# Nanobody substitutions against a bacterial antibiotic biosynthesis monooxygenase

Target, antibiotic biosynthesis monooxygenase: MDIYHVWCNLKPGVDDTEFADSAHAYLQHLCEEGSLANYRLTRRKLGLGHPNLPEWNILLEFEDMTQMDQAFSSVASRADPVESFHYAVNSKVQDVFFALYRDFPDAFRERGEERF

Starting nanobody, numbered sequentially: EVKLVESGGGLVQPGGSLRLSCAASGGSGITLYSGWYRQTPGKQRDLVADIDAFGFMNYGDSVKGRFTISRDNTKNTVYLQMNSLKPEDTAVYYCARLILYESSEREYSEQYWGQGTQVTVSS

Computed backbone of the complex, before any changes:
Amino acid sequence: MDIYHVWCNLKPGVDDTEFADSAHAYLQHLCEEGSLANYRLTRRKLGLGHPNLPEWNILLEFEDMTQMDQAFSSVASRADPVESFHYAVNSKVQDVFFALYRDFPDAFRERGEERF
Amino acid sequence: EVKLVESGGGLVQPGGSLRLSCAASGGSGITLYSGWYRQTPGKQRDLVADIDAFGFMNYGDSVKGRFTISRDNTKNTVYLQMNSLKPEDTAVYYCARLILYESSEREYSEQYWGQGTQVTVSS
């Protein structure tokens, strides 16, 4: 699986449950249209973590890069309902970090043989 | 091969506005993000703004509230609207694009840069 990580804080005055409702609506729609395999919306627990990490971590799971590109194309079309869902989330967040991860080991890594 | 061409730079008075454009052509792969950087002589390139494939945007602290990044995927173009320009915004502005590639044998990424456009804020 390819896993797109988003860390973010909420903008001042944004309600946490309203943000969560908007995020779930958006990401569930991407799952229903086949552009996203699964997601998790997570919040930092007990304040534990590096102080530079934002409070929220969203994990977007894609079967492969083809599915990920379909999701990118859906957002980029600016067509409803995806554009309205995307705006409802993106307008609420700040301090965004993102990275692409994948399951390890993967098909490109030979197990156990390191040669120097 | 991806080519990035910037336009819209120039000379402007303090408090003025400019709109930079970055048109992309050629290449294949998946664009992860597009962004604008700036550089003054003798310094490293500093992030001005970026926009990822999902439309999440980041801005450098010195430009928040004054600059806006946007994109038009039908024209394969990314824009930087610069308002309330200050002399300290004077720099060469570069657009960048991070592109992901996948083949049956490997996955990799590559960052592409435009040639730069000069922005000068002076009375």

All structures here are computed models, and the binding outcomes are predicted from them, not measured.

## Step 1

The binder's CDR2 takes Asp52 to Leu and Phe56 to Val. Asp52 hydrogen-bonds to target Tyr4 and touches Phe98, while Phe56 lies against target Val6, Val89, Asn90, Val93 and Val96. Computed binding goes down relative to the starting design, which remains the reference. The variant has no reliable placement. Valine may be too small for that largely hydrophobic patch, though the pairing obscures each substitution's effect.

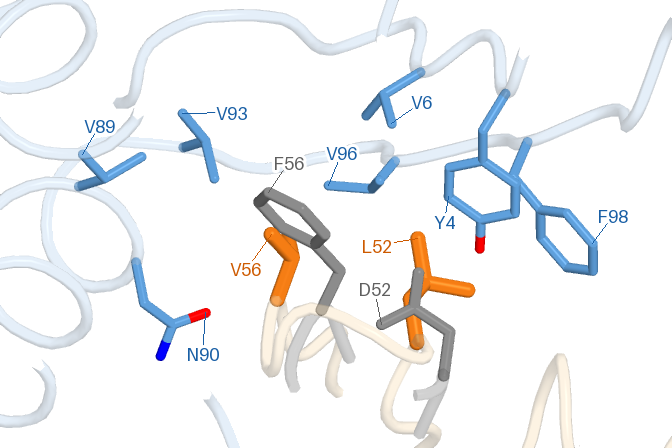
Phe56 to Val and Asp52 to Leu, with old side chains gray, new ones orange, and target residues including Tyr4, Val89, Val96 and Phe98 blue. The close-ups each come from a single predicted structure, whose polar contacts are dashed; the text goes by what most predictions agree on, which may be fewer bonds.

## Step 2

Phe54 to Leu comes with Ser109 to Thr. Phe54 sits among target Tyr4, Leu60, Phe62, Ala71, Phe72 and Val75, with a backbone hydrogen bond to His86; binder Ser109 has no lasting contact. The pair is predicted to bind worse. Its geometry is uncertain, so neither substitution can be singled out.

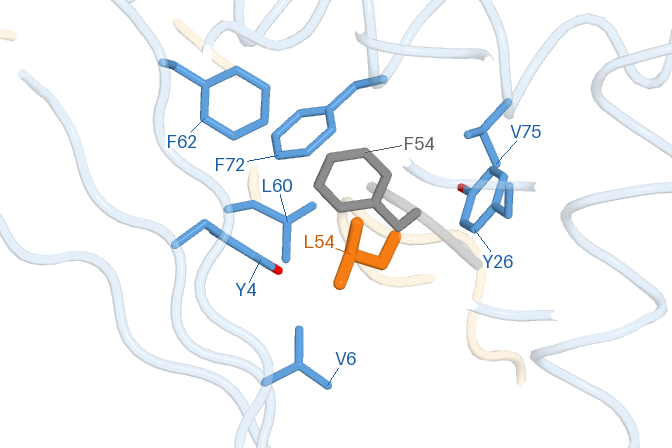
Phe54 to Leu among target Tyr4, Leu60, Phe62, Phe72 and Val75.

## Step 3

Met57 to Thr is paired with Glu107 to Tyr. Met57 grazes target Asn90. Glu107, in CDR3, forms a salt bridge with target Arg102, touches Met65 and Phe108, and lies near the like-charged Asp2. The combination is expected to hurt binding. The new contacts are unresolved, but losing the charge that pairs with Arg102 is a plausible cost.

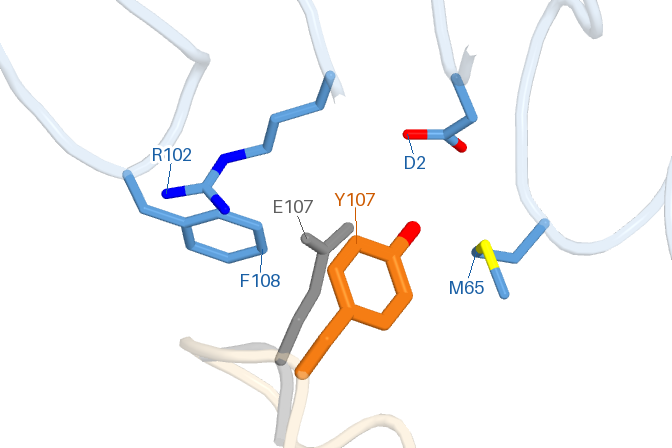
Glu107 to Tyr beside target Asp2, Met65, Arg102 and Phe108.

## Step 4

Tyr33 to Met in CDR1 accompanies Ala53 to Val in CDR2. The original residues rest on target Phe98 and Phe72, respectively. Together the substitutions are predicted to diminish binding. No dependable arrangement emerges, although a branched side chain at 53 might crowd Phe72.

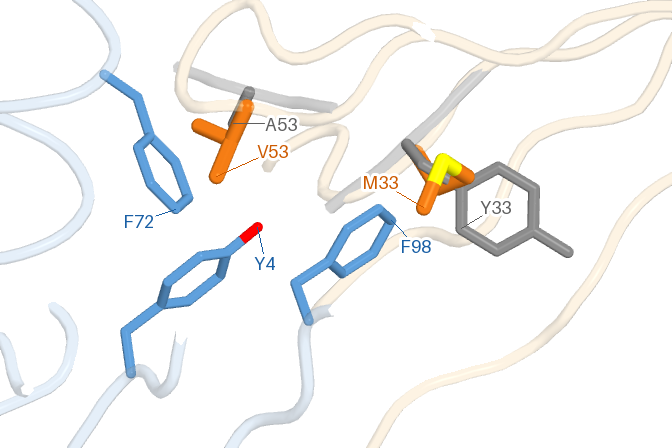
Ala53 to Val and Tyr33 to Met, overlaid on the reference pose, with target Tyr4, Phe72 and Phe98.

## Step 5

Glu107 to Asp shortens the side chain that reaches target Arg102, Met65 and Phe108. Computed binding goes down, and the model leaves the new contacts unclear. Since the charge is kept, reach may matter in this particular sequence background.

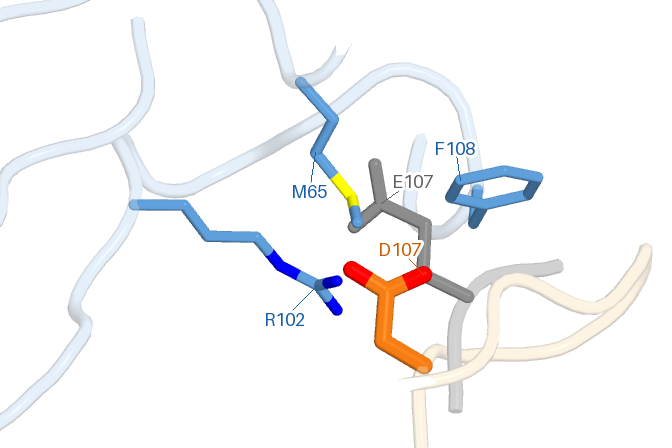
Glu107 to Asp near target Met65, Arg102 and Phe108.

## Step 6

Ala53 to Ile adds bulk beside target Phe72, while Phe56 to Leu removes the ring from the target's valine-rich patch. This variant is predicted to bind worse and cannot be placed with confidence. Crowding at 53 would agree with step 4, and poorer coverage at 56 with step 1.

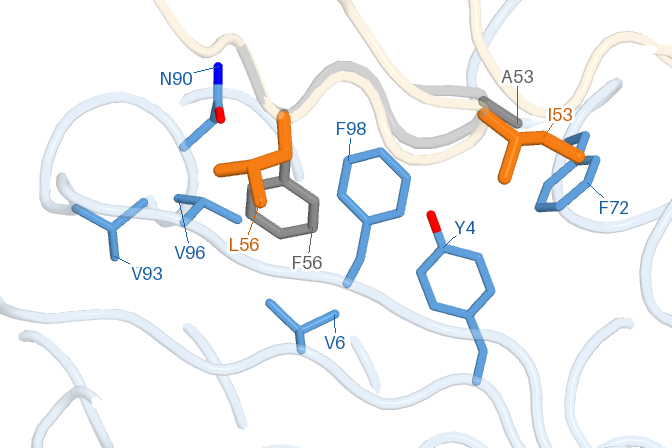
Phe56 to Leu and Ala53 to Ile, overlaid on the reference pose, with target Val6, Phe72, Val93 and Val96.

## Step 7

Tyr101 to Arg joins Glu107 to Asp. Tyr101 only brushes target Met65, whereas Glu107 pairs with target Arg102. The two are expected to hurt binding, and no clear pose results. Asp107 alone is unfavorable on this reference, so the arginine's share is unknown.

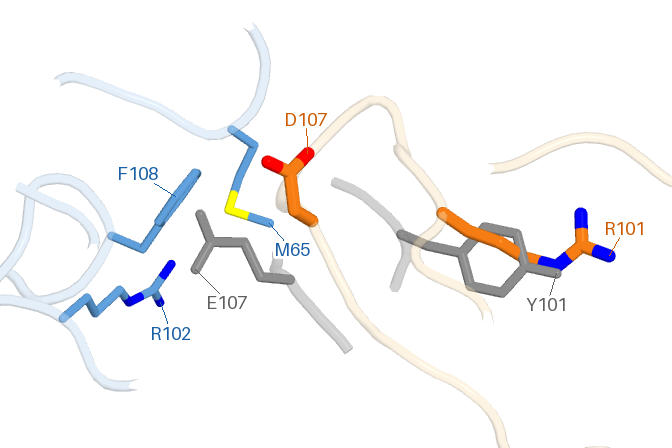
Glu107 to Asp and Tyr101 to Arg with target Met65, Arg102 and Phe108.

## Step 8

Tyr101 to Gln changes only that residue, with its glancing contact on target Met65. The substitution is predicted to diminish binding. The glutamine's position is uncertain, and so faint an original contact does not explain the result. The ring might help shape CDR3.

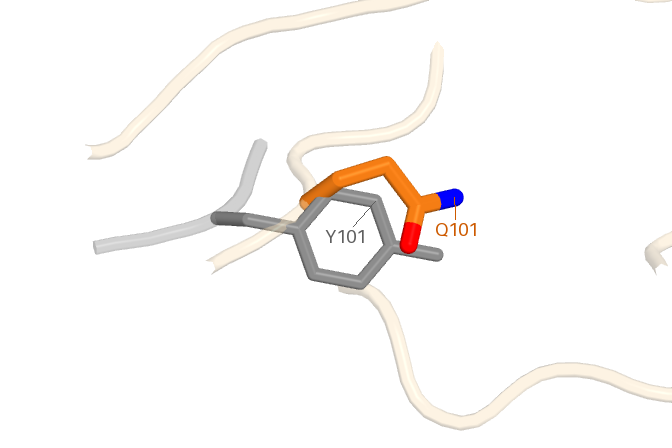
Tyr101 to Gln, with no target residue close enough to draw.

## Step 9

Arg106 to Val alters a CDR3 residue that just skims target Phe108. Computed binding goes down. With no trustworthy complex, contacts offer no explanation, though a β-branched residue could change the loop's conformation.

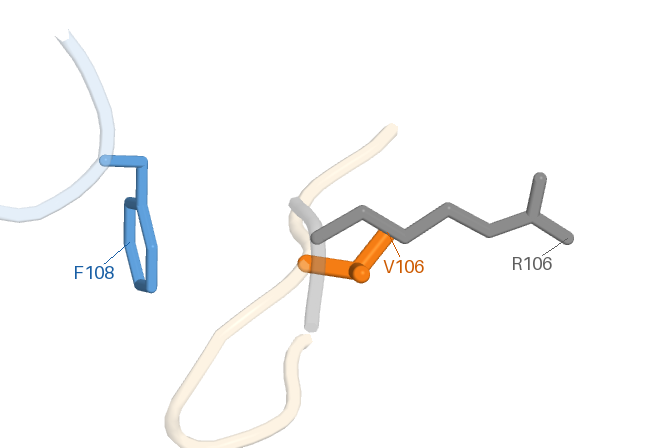
Arg106 to Val near target Phe108.

## Step 10

Leu100 to Lys and Glu107 to Arg make CDR3 more positive. Both original residues touch target Met65, and Glu107 also pairs with target Arg102. The variant is predicted to bind worse, with no settled pose. Arg107 may repel the target's arginine, and lysine probably suits the nonpolar Met65 less well than leucine does.

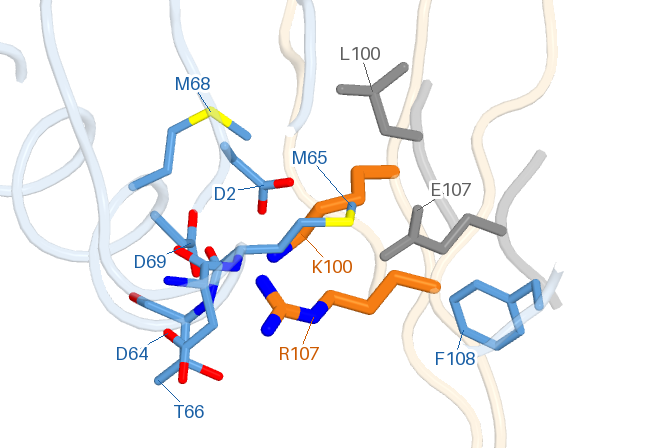
Glu107 to Arg and Leu100 to Lys, overlaid on the reference pose, with target Asp2, Met65, Asp69 and Phe108.

## Step 11

Ile30 to Arg is combined with Asp52 to Trp. Ile30, in CDR1, lies along the target's helical Met65, Asp69 and Phe72, while Asp52 meets target Tyr4 and Phe98. These substitutions are expected to hurt binding. Their contacts are undetermined; lost nonpolar packing at 30 or excess bulk at 52 could contribute.

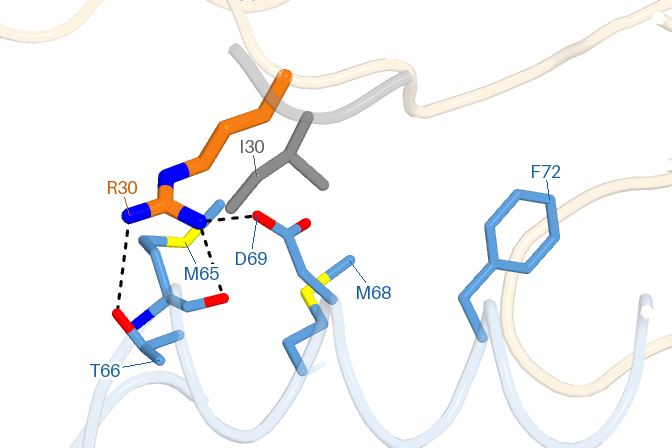
Ile30 to Arg beside target Met65, Asp69 and Phe72.

## Step 12

Phe54 to Tyr adds a hydroxyl to the ring lodged among target Leu60, Phe62, Phe72 and their neighbors. Computed binding goes down. The fit is not reliably modeled, but this hydrophobic pocket may lack room or a hydrogen-bond partner for the hydroxyl.

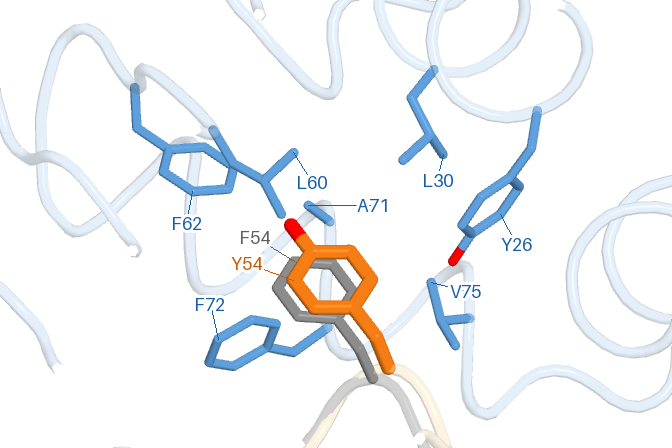
Phe54 to Tyr among target Leu60, Phe62, Ala71, Phe72 and Val75.

## Step 13

Asp52 to Gly comes with Gly55 to Asn. Asp52 contacts target Tyr4 and Phe98, and Gly55 makes a backbone hydrogen bond to target Asn90. The pair is predicted to diminish binding and yields no firm placement. Position 52 loses its side chain, and the turn at 55 may need glycine's backbone freedom.

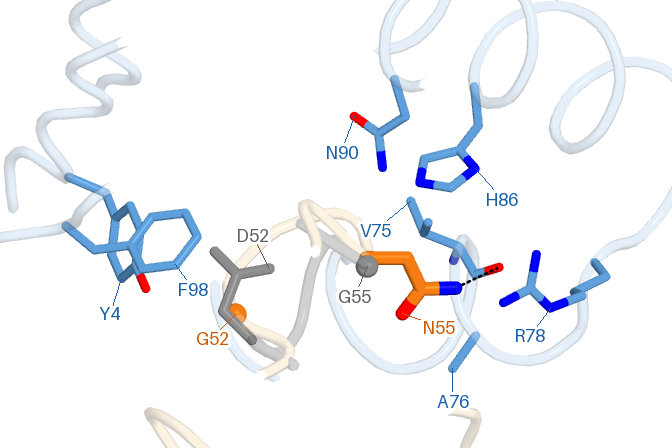
Gly55 to Asn and Asp52 to Gly with target Tyr4, His86, Asn90 and Phe98.

## Step 14

Phe54 to Leu and Glu102 to Tyr are made on the starting design, still the reference. Phe54 fills the pocket by target Phe72, and Glu102 touches target Met65. Computed binding goes up, and this variant becomes the reference.

Leu54 keeps target Tyr4, Phe72 and the backbone bond to His86, but gives up the other pocket contacts. Tyr102 spreads over target Met65, Thr66 and Asp69 and hydrogen-bonds to Asp69. Elsewhere, binder Asn73 gains a hydrogen bond to the backbone of target Ala76, and binder Ile30 leaves Met65. Since Leu54 also appears in the unfavorable step 2, the tyrosine is the likelier source of the gain, though it is not isolated here.

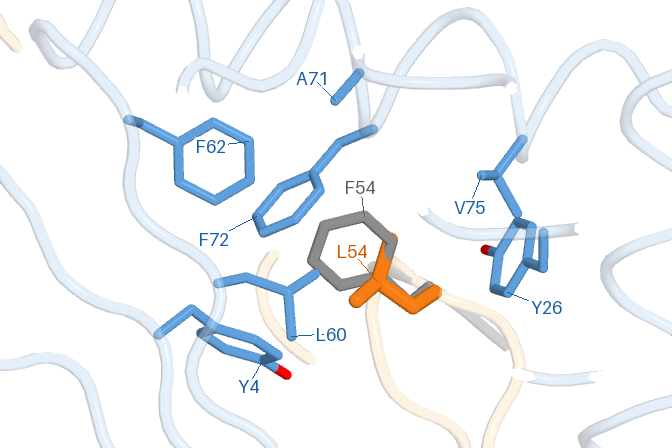
Phe54 to Leu among target Tyr4, Leu60, Phe62, Phe72 and Val75.

## Step 15

Ile30 to Lys replaces a side chain now resting on target Asp69 and Phe72. It is expected to hurt binding and is not kept. Lys30 forms a salt bridge with Asp69 but loses Phe72. Binder Glu107 also loses its bridge to target Arg102, and binder Phe56 its contact with target Asn90. The new charge pair apparently cannot repay those losses.

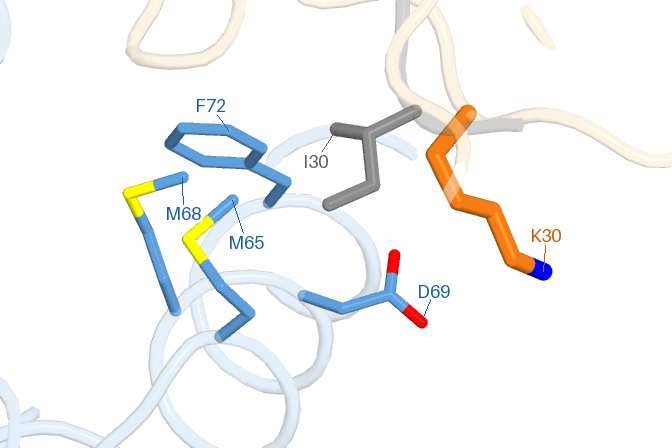
Ile30 to Lys beside target Met65, Met68, Asp69 and Phe72.

## Step 16

Tyr33 to Glu is paired with Glu107 to Asp. Tyr33 leans on target Phe98; Glu107 bridges to target Arg102, touches Met65 and sits near Asp2. The variant is predicted to bind better and takes over as the reference.

Glu33 still touches Phe98. Asp107 keeps the salt bridge, trades Met65 for target Phe108 and is no longer close to Asp2. Binder Leu32 loses target Tyr4, and binder Lys64 loses a salt bridge to target Asp95. Reduced repulsion may contribute, but given steps 5 and 7, any benefit of Asp107 seems to depend on Glu33 or the step 14 substitutions.

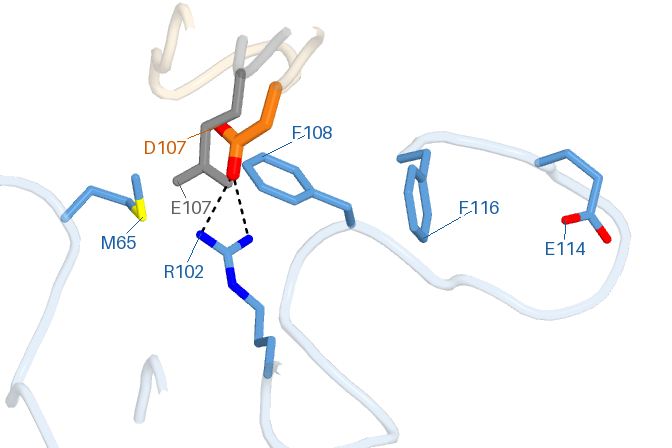
Glu107 to Asp near target Met65, Arg102 and Phe108.

## Step 17

Tyr102 to Phe removes the hydroxyl from the binder residue that covers target Met65, Thr66 and Asp69 and hydrogen-bonds to Asp69. Computed binding goes down, so tyrosine stays. Phe102 touches the same residues without the hydrogen bond, which suggests that the bond itself matters.

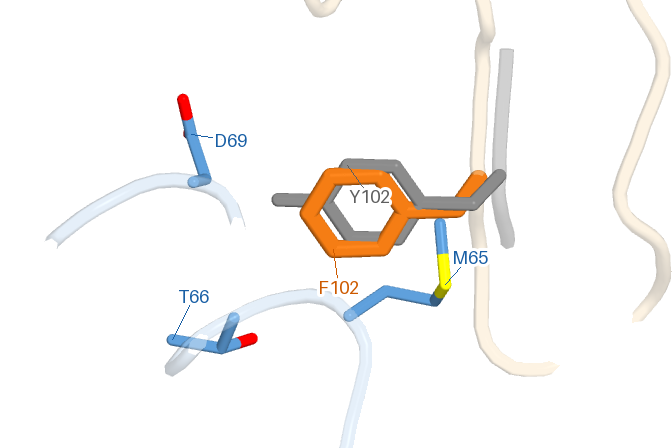
Tyr102 to Phe against target Met65, Thr66 and Asp69.

## Step 18

Asp52 to Leu, this time alone, replaces a residue that hydrogen-bonds to target Tyr4 and touches Phe98. It is predicted to boost binding and is carried forward.

Leu52 gives up that bond and lies along the target strand at Val96, Phe97 and Phe98. Binder Asn58 gains a hydrogen bond to the backbone of target Asp95, binder Leu54 reaches target Val75, and binder Glu33 leaves Phe98. This nonpolar surface probably suits leucine better than a carboxylate. That casts suspicion on Val56 in step 1, although the backgrounds differ.

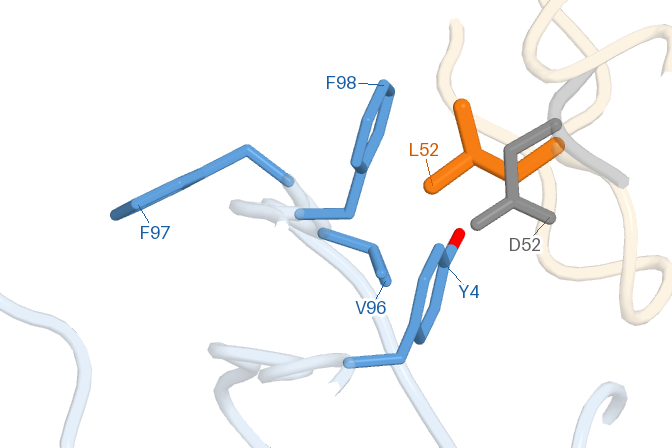
Asp52 to Leu beside target Tyr4, Val96, Phe97 and Phe98.

## The resulting design

The best design carries Tyr33 to Glu, Asp52 to Leu, Phe54 to Leu, Glu102 to Tyr and Glu107 to Asp, and is predicted to bind far better than the start.

Its sequence: EVKLVESGGGLVQPGGSLRLSCAASGGSGITLESGWYRQTPGKQRDLVADILALGFMNYGDSVKGRFTISRDNTKNTVYLQMNSLKPEDTAVYYCARLILYYSSERDYSEQYWGQGTQVTVSS

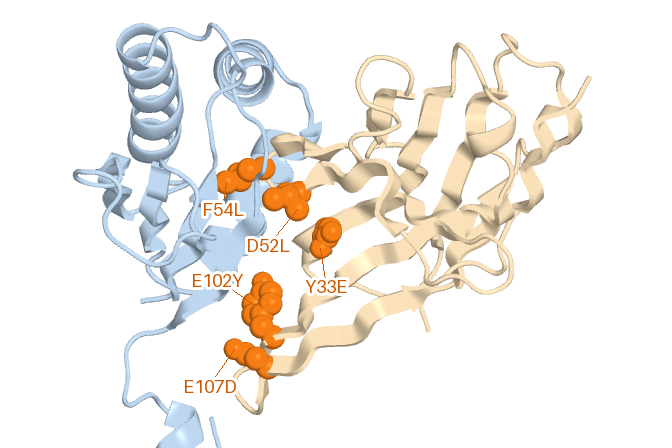
The final complex, with the target pale blue, the binder pale orange and the substituted side chains as orange spheres.

## What the predictions favor

The predictions favor a hydrophobic CDR2: leucine at 52 along target Val96 to Phe98, a nonpolar residue at 54 by target Tyr4 and Phe72, and phenylalanine at 56 on the valine-rich patch. Binder Ala53 and Gly55 are best left small, though they, like Phe56, are only changed in pairs. Binder Leu54, Gly55, Asn58 and Asn73 add hydrogen bonds involving backbone atoms.

Along the target helix from Met65 to Phe72, the preferred binder residues are nonpolar Ile30 and Leu100, plus a tyrosine at 102 that both packs and hydrogen-bonds to target Asp69. Position 107 favors an acid facing target Arg102, with the better length apparently depending on the surrounding sequence.

The models argue against positive charge at binder positions 30 and 107, a hydroxyl at 54, and assuming that Tyr101 or Arg106 is dispensable because it makes little contact.